Researcher: The target is a bacterial CENP-V/GFA domain-containing protein.

Its sequence is: MEADSTIVRGGCHCGAVRFEALIREPRPELLDCNCSMCSKTGFLHLIVPHGDFTLVSGEEALTSYRFGTKQADHLFCRHCGIKSFYQPRSHPEAWSVNYRALDDGHGLEVTVRKFDGRNWEQAKAGL

The starting minibinder is: SEEEEMRRRARAIFEFMARQLDEIGTPRAMEKKREIKELYEKSPKEFLEEFEKMDAFEMAEFFMIFIN

Computed backbone of the complex, before any changes:
Amino acid sequence: MEADSTIVRGGCHCGAVRFEALIREPRPELLDCNCSMCSKTGFLHLIVPHGDFTLVSGEEALTSYRFGTKQADHLFCRHCGIKSFYQPRSHPEAWSVNYRALDDGHGLEVTVRKFDGRNWEQAKAGL
Amino acid sequence: SEEEEMRRRARAIFEFMARQLDEIGTPRAMEKKREIKELYEKSPKEFLEEFEKMDAFEMAEFFMIFIN
């Protein structure tokens, strides 16, 4: 079996939401945004095409939250509040999966790029 | 004036996006930079309409297209 791709598993804290994902990049680059949603949820963005992602269980436990332009569909476990993955606006054919929701021992090697979301908000305000 | 404020905001947003795409530096990022620069130079108003409603989270997602 070639070691260039990795199967990872994860989910919420209480166990209701479980997923599996095939990561085709051997060393994907994650995005770490300091915006309020990402900071409050501890979310590190790992982009997974829909065809490479399987929701193993817990569809009925997911609850939806939308804000801002309301085009992204943020999904949380209604029981424990963990945001394991969500539907981003910018990648309509992919999920954004929280790297921190992966089970220990997942074996995935990553790099992290920081994005200064607060600087974006300042630019929008003309500061 | 409203026109001056609009142009100031468009410039600030364009400069932020261009810098981020330069830092990413992939061929796809550089192609996108040309596309948004052309839109910005053609019409700062249309440029703003495309991008100004994105929050920080959505803008981060936008850039993720270009880093892998």
């Amino acid at each position: 079996m070639e070691a260039d791709s990795t199967i990872v598993r994860g989910g919420c804290h209480c166990g209701a939401v479980r997923f599996e994902a095939l990561i085709r990049e051997p060393r994907p680059e994650l995005l770490d945004c300091n915006c309020s949603m990402c900071s409050k949820t501890g979310f590190l963005h790992l982009i997974v095409p829909h065809g490479d992602f399987t929701l193993v269980s817990g569809e009925e436990a997911l609850t939806s939250y939308r804000f801002g332009t309301k085009q992204a569909d943020h999904l949380f476990c209604r029981h424990c509040g963990i945001k394991s993955f969500y539907q981003p606006r910018s990648h309509p054919e992919a999920w954004s999966v929280n790297y921190r929701a992966l089970d220990d021992g997942h074996g995935l090697e990553v790099t992290v790029r920081k994005f200064d979301g607060r600087n974006w908000e300042q630019a929008k305000a003309g500061l | 004036s409203e026109e001056e404020e609009m142009r100031r905001r468009a410039r600030a947003i364009f400069e932020f996006m261009a810098r981020q795409l330069d830092e990413i530096g992939t061929p796809r990022a550089m192609e996108k930079k040309r596309e948004i620069k052309e839109l910005y130079e053609k019409s700062p108003k249309e440029f703003l309409e495309e991008f100004e409603k994105m929050d920080a989270f959505e803008m981060a997602e936008f850039f993720m297209i270009f880093i892998n």

Modeller: Every structure and binding effect here is computed, not measured.

Researcher: Is E58L, in the binder's fourth helix, an upgrade over the starting design?

Modeller: No, it's a predicted sideways move. Trading the acid for a hydrophobic leucine leaves the binder without a reliable docking position, so the start remains the parent.

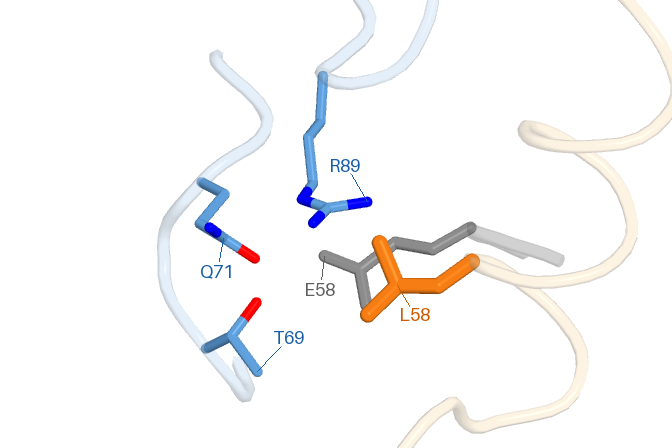
E58L, with the old side chain in gray, the new one in orange, and target residues T69, Q71 and R89 in blue. Dashes in these pictures mark polar contacts in a single prediction; a bond that most other predictions lack is treated as absent in the text.

Researcher: Would R9Y in helix 1, together with E61L in helix 4, tighten or loosen the grip on the target?

Modeller: Neither, the predictions suggest. Two charged side chains become more hydrophobic, but neither parent nor variant docks convincingly.

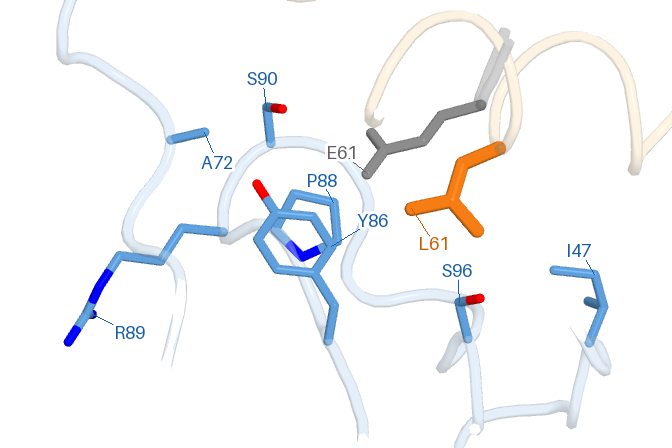
E61L with target residues including Y86, P88, R89 and S90.

Researcher: Characterise the binding outcome of I67R, in the binder's tail.

Modeller: Predicted binding is essentially unchanged. With isoleucine or charged arginine there, the binder's placement stays uncertain.

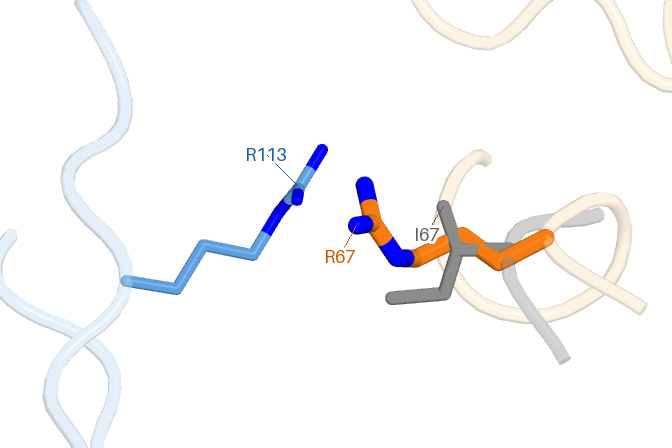
I67R with target R113, the old binder laid onto the new pose.

Researcher: Assess whether I65M, in helix 4, damages binding.

Modeller: It doesn't; computed binding is stable. Methionine is a more flexible hydrophobic residue, but no dependable interface emerges.

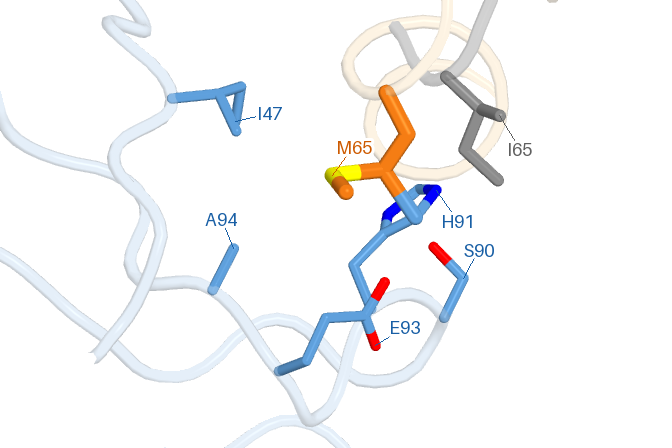
I65M with target residues including S90, H91 and E93.

Researcher: Is A56G, early in helix 4, an upgrade?

Modeller: No, it's modelled as a sideways move. Removing the methyl group leaves the docking unresolved.

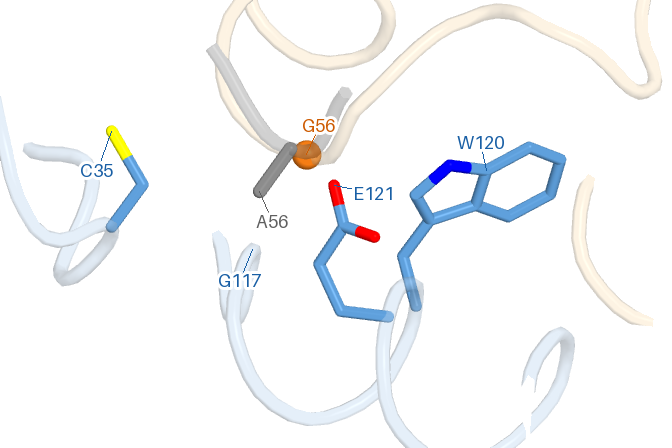
A56G with target C35, G117, W120 and E121.

Researcher: Would M54E, in the loop before helix 4, tighten or loosen the grip?

Modeller: Neither is expected. An acid replaces a hydrophobic side chain, with no trustworthy contacts before or after.

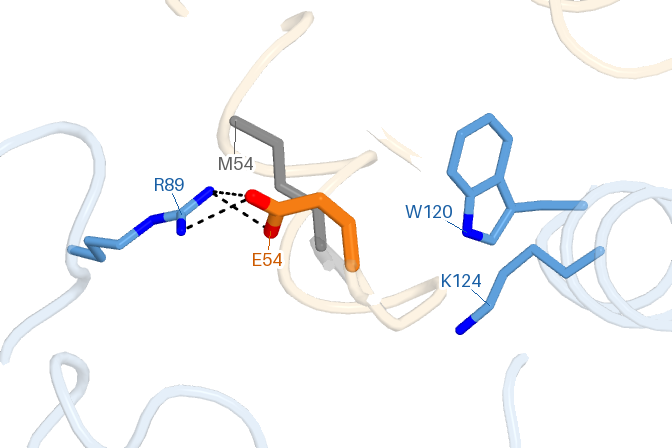
M54E with target R89, W120 and K124.

Researcher: Characterise the outcome of M54S at that same position.

Modeller: Predicted binding is about the same. This variant does find a defined position, with the binder's S54 backbone hydrogen-bonding to target W120 and K124. That brings no clear advantage, so the start is still the parent.

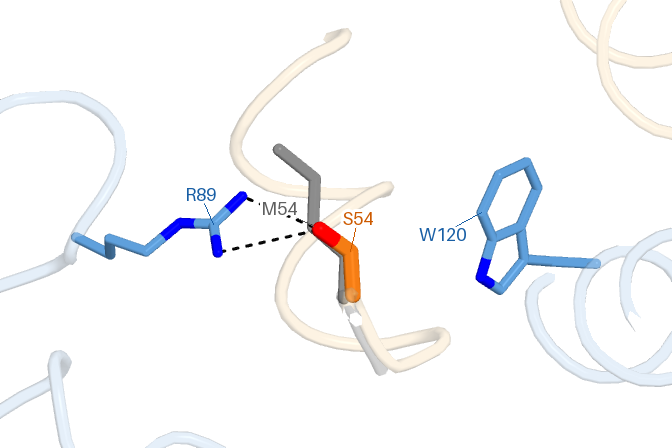
M54S with target R89 and W120.

Researcher: Assess whether I13M in helix 1, combined with F57H in helix 4, damages binding.

Modeller: It doesn't; predicted binding improves greatly. Where the parent has no settled interface, binder M13 now rests against target W120, A123 and K124. Binder H57 sits against target C35, H74 and Y86 and hydrogen-bonds to that tyrosine.

Flexible methionine may mould itself around the tryptophan, while histidine keeps a flat ring and adds hydrogen bonding that phenylalanine's side chain lacks. The edits arrive together, so neither earns sole credit. Both carry forward.

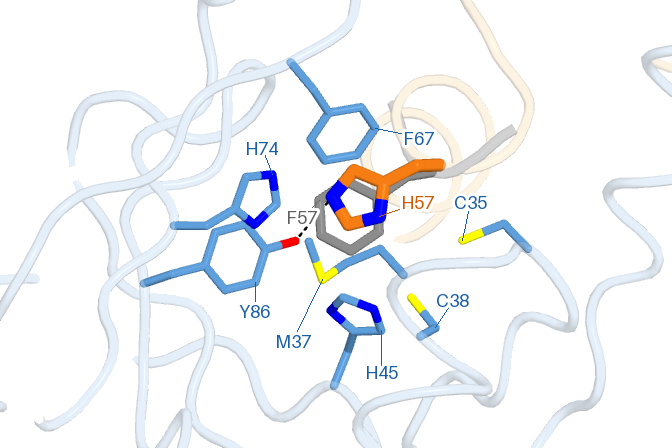
F57H with target residues including C35, H74 and Y86.

Researcher: Is E61D, in helix 4, an upgrade over this new parent?

Modeller: No, the prediction is a sideways move. Binder E61 lies against target Y86 and P88, hydrogen-bonding to Y86 and the R89 backbone. The shorter aspartate keeps the Y86 bond and P88 contact, loses the R89 bond, and bonds to target H45 and, through its own backbone, H91. The exchanges seem to balance, and E61 stays.

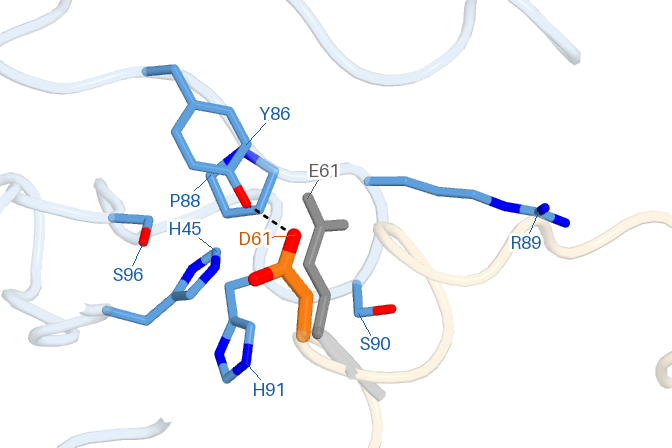
E61D with target residues including H45, Y86, P88 and H91.

Researcher: Would F63Y, also in helix 4, tighten or loosen the grip?

Modeller: Likely neither, as modelled. Both rings lean on target F115, so the added hydroxyl appears to contribute little. A new hydrogen bond from the binder's E61 backbone to target S90 makes no evident difference.

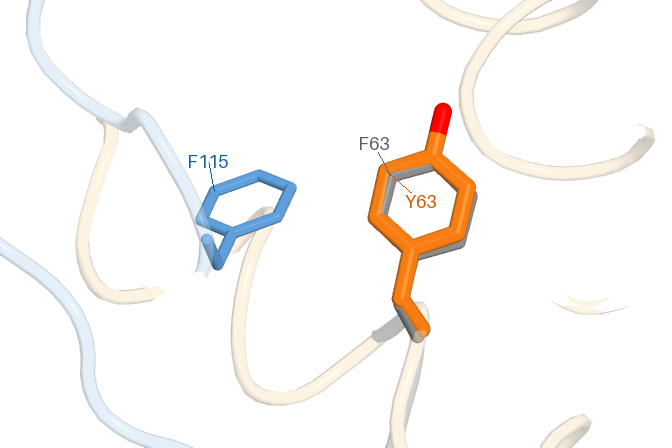
F63Y with target F115.

Researcher: Characterise the outcome of D55L, in the loop before helix 4, together with H57W.

Modeller: Predicted binding is impaired. Binder D55 only grazes the target, whereas leucine meets target F67. Binder W57 keeps target C35 and H74 and reaches M37 and F67, but gives up both packing and hydrogen bonding with Y86. Binder A60 also gains target L31, while binder E58 loses its packing against target T69.

Extra hydrophobic contact may be a poor substitute for histidine's polar fit, though either edit could be responsible. Neither is kept.

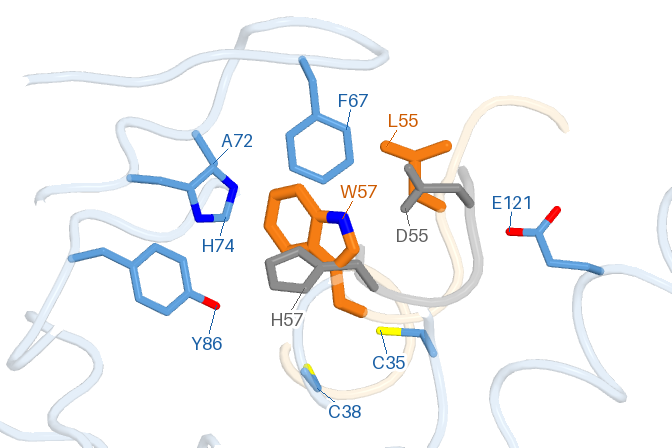
H57W and D55L with target residues including C35, F67, H74 and Y86.

Researcher: Assess whether R9Y alone damages binding in this parent.

Modeller: It does; predicted binding suffers badly. Binder R9 lies along target K124 and hydrogen-bonds to its backbone, whereas the tyrosine variant no longer docks reliably. Arginine's long reach and hydrogen-bond donors probably help anchor helix 1. The earlier variant containing R9Y had no established interface to lose, which may explain its neutral result.

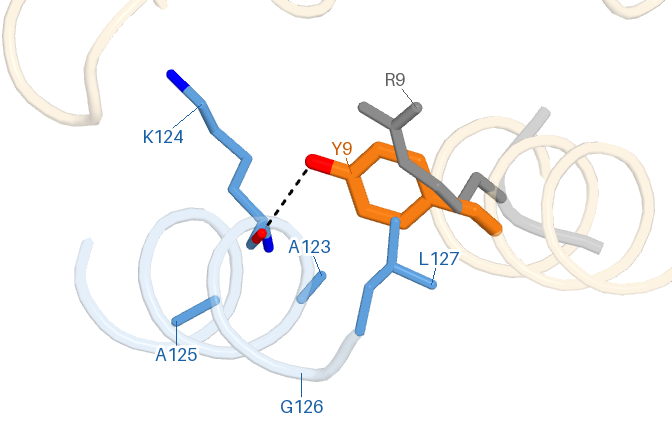
R9Y with target residues A123 through L127.

Researcher: Is F51D, in helix 3, an upgrade?

Modeller: No, it's a predicted downgrade. Both residues touch target W120, but a small, charged aspartate is presumably a poorer partner for the broad indole ring and costs more to pull out of water. The binder keeps F51.

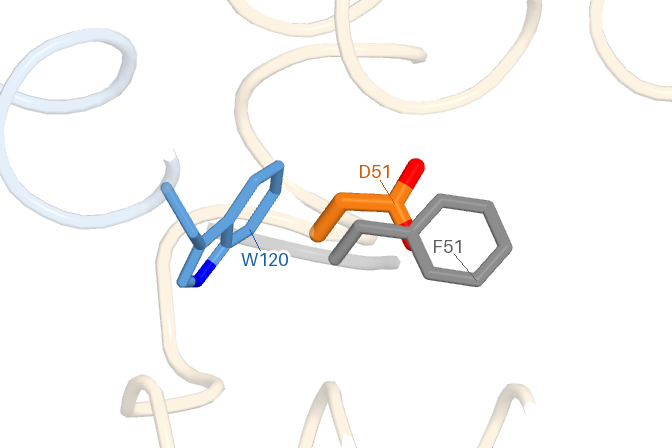
F51D with target W120.

Researcher: Would I65Y tighten or loosen the grip?

Modeller: Neither, by prediction. Tyrosine contacts target H91 as isoleucine does, and adds a hydrogen bond to it through the binder backbone. The larger ring apparently offers no net benefit.

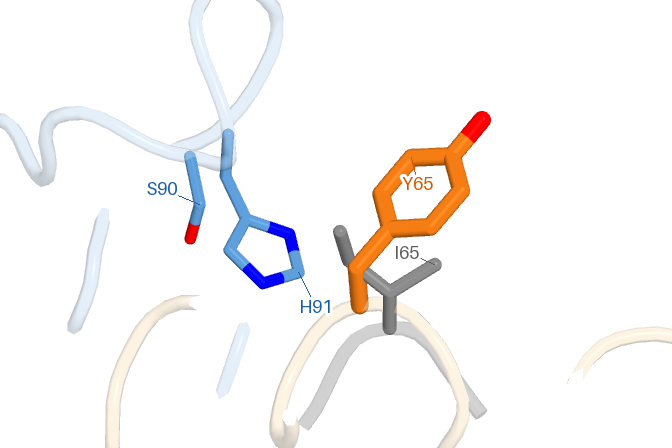
I65Y with target S90 and H91.

Researcher: Characterise the outcome of I24L, late in helix 1.

Modeller: Computed binding is about unchanged. Both isomers rest against target R113, suggesting that this contact tolerates either branching pattern. The parent stands.

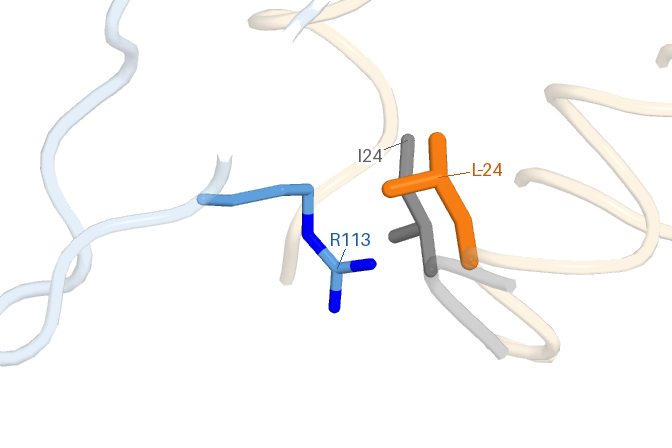
I24L with target R113.

Researcher: Assess whether Q20E, also in helix 1, damages binding.

Modeller: It doesn't; modelled binding improves. Binder Q20 presses against target F115, while the similarly sized but charged glutamate only brushes it. Elsewhere, binder A12 gains target G126, binder N68 gains target E25, and binder E58 loses packing with target R89. The local contacts don't explain the gain, though a small shift of the whole binder might. Q20E joins the parent.

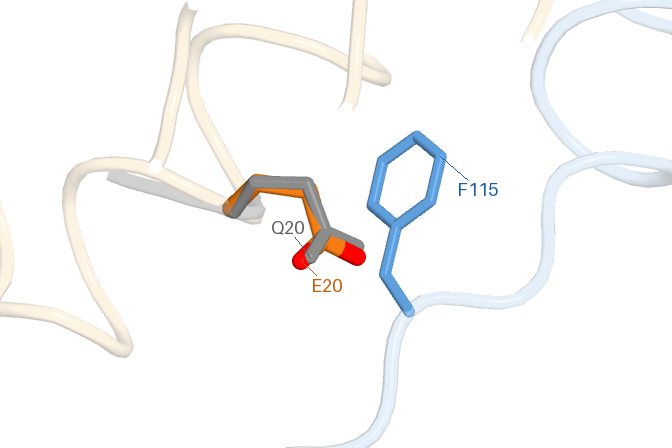
Q20E with target F115.

Researcher: Is I65R an upgrade over that parent?

Modeller: Yes, it's a predicted upgrade. Isoleucine touches target S90 and H91, and arginine keeps only H91. Binder E61 now nestles against target S90 and hydrogen-bonds to its backbone, and binder N68 reaches target P28, although binder H57 loses packing with target Y86.

Arginine may suit this polar target loop while making room for binder E61. Attraction to nearby target E93 could distinguish it from the uncharged methionine and tyrosine tried in earlier parents, but no salt bridge is evident. I65R carries forward.

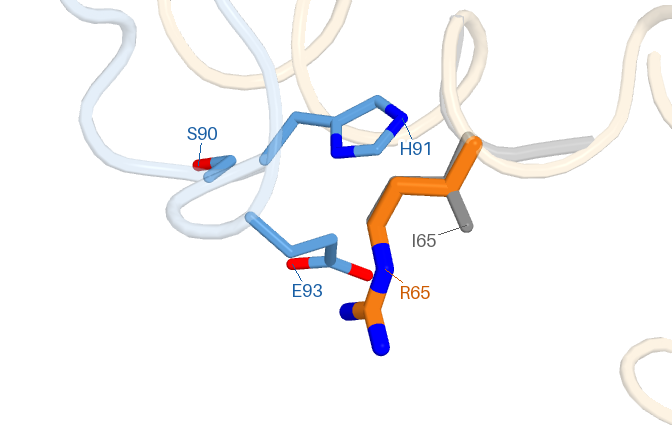
I65R with target S90, H91 and E93.

Researcher: Would M59V with E61D, both in helix 4, tighten or loosen the grip?

Modeller: Loosen it sharply, in the predictions. Valine still touches target F115 and W120, as methionine does. Aspartate keeps the bond to target Y86 and adds one to H45, but loses those to the R89 and S90 backbone. Contacts shift elsewhere too: binder R9, E20 and E52 gain some, while binder R8 and A12 lose packing with target G126, and binder I24 with target R113.

Short, branched valine may fill the space poorly and is less suited to a helix. E61D alone was neutral earlier, but that parent lacked the bond to target S90, so the blame can't be assigned. Both edits are dropped.

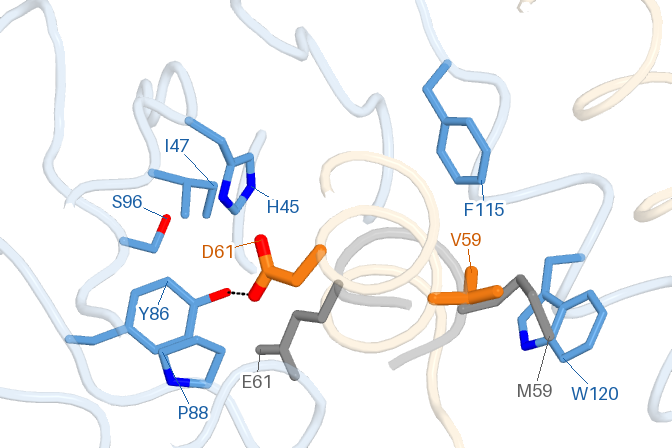
E61D and M59V with target residues including H45, Y86, F115 and W120.

Researcher: Which design is best overall?

Modeller: The one carrying I13M, Q20E, F57H and I65R. It has a confidently modelled interface and is predicted to bind far better than the start.

Its sequence is: SEEEEMRRRARAMFEFMARELDEIGTPRAMEKKREIKELYEKSPKEFLEEFEKMDAHEMAEFFMRFIN

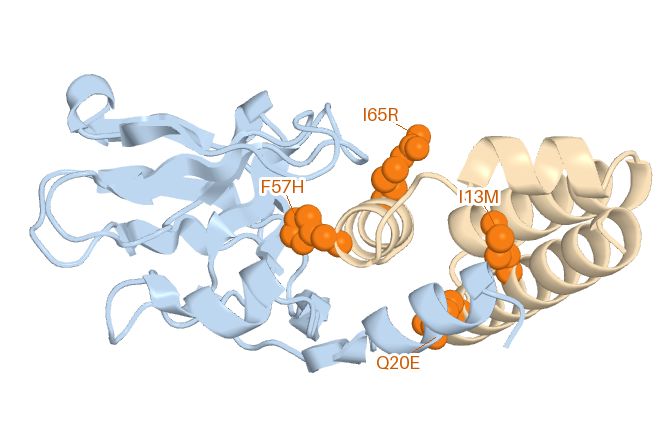
The whole final complex, with the target pale blue, the binder pale orange, and side chains that differ from the start as orange spheres.

Researcher: What does this target want from a binder?

Modeller: The predictions favor hydrophobic cover for target W120 and F115, supplied by binder M13, F16, M17, F51, M59 and F63. Binder M64 covers another patch at target L31, H45 and I47.

Around that core they favor well-placed polar groups. Binder R9 bonds to the target K124 backbone, and binder H57, introduced alongside M13, bonds to target Y86. An acid at binder position 61 also engages that tyrosine, with glutamate reaching the target R89 and S90 backbone. Arginine is preferred at binder position 65, beside target H91, and glutamate at binder position 20, for less clear reasons.

In the binder, they argue against tyrosine at 9, aspartate at 51, and the pairs D55L with H57W and M59V with E61D. Conservative edits such as I24L and F63Y are tolerated but bring no predicted gain.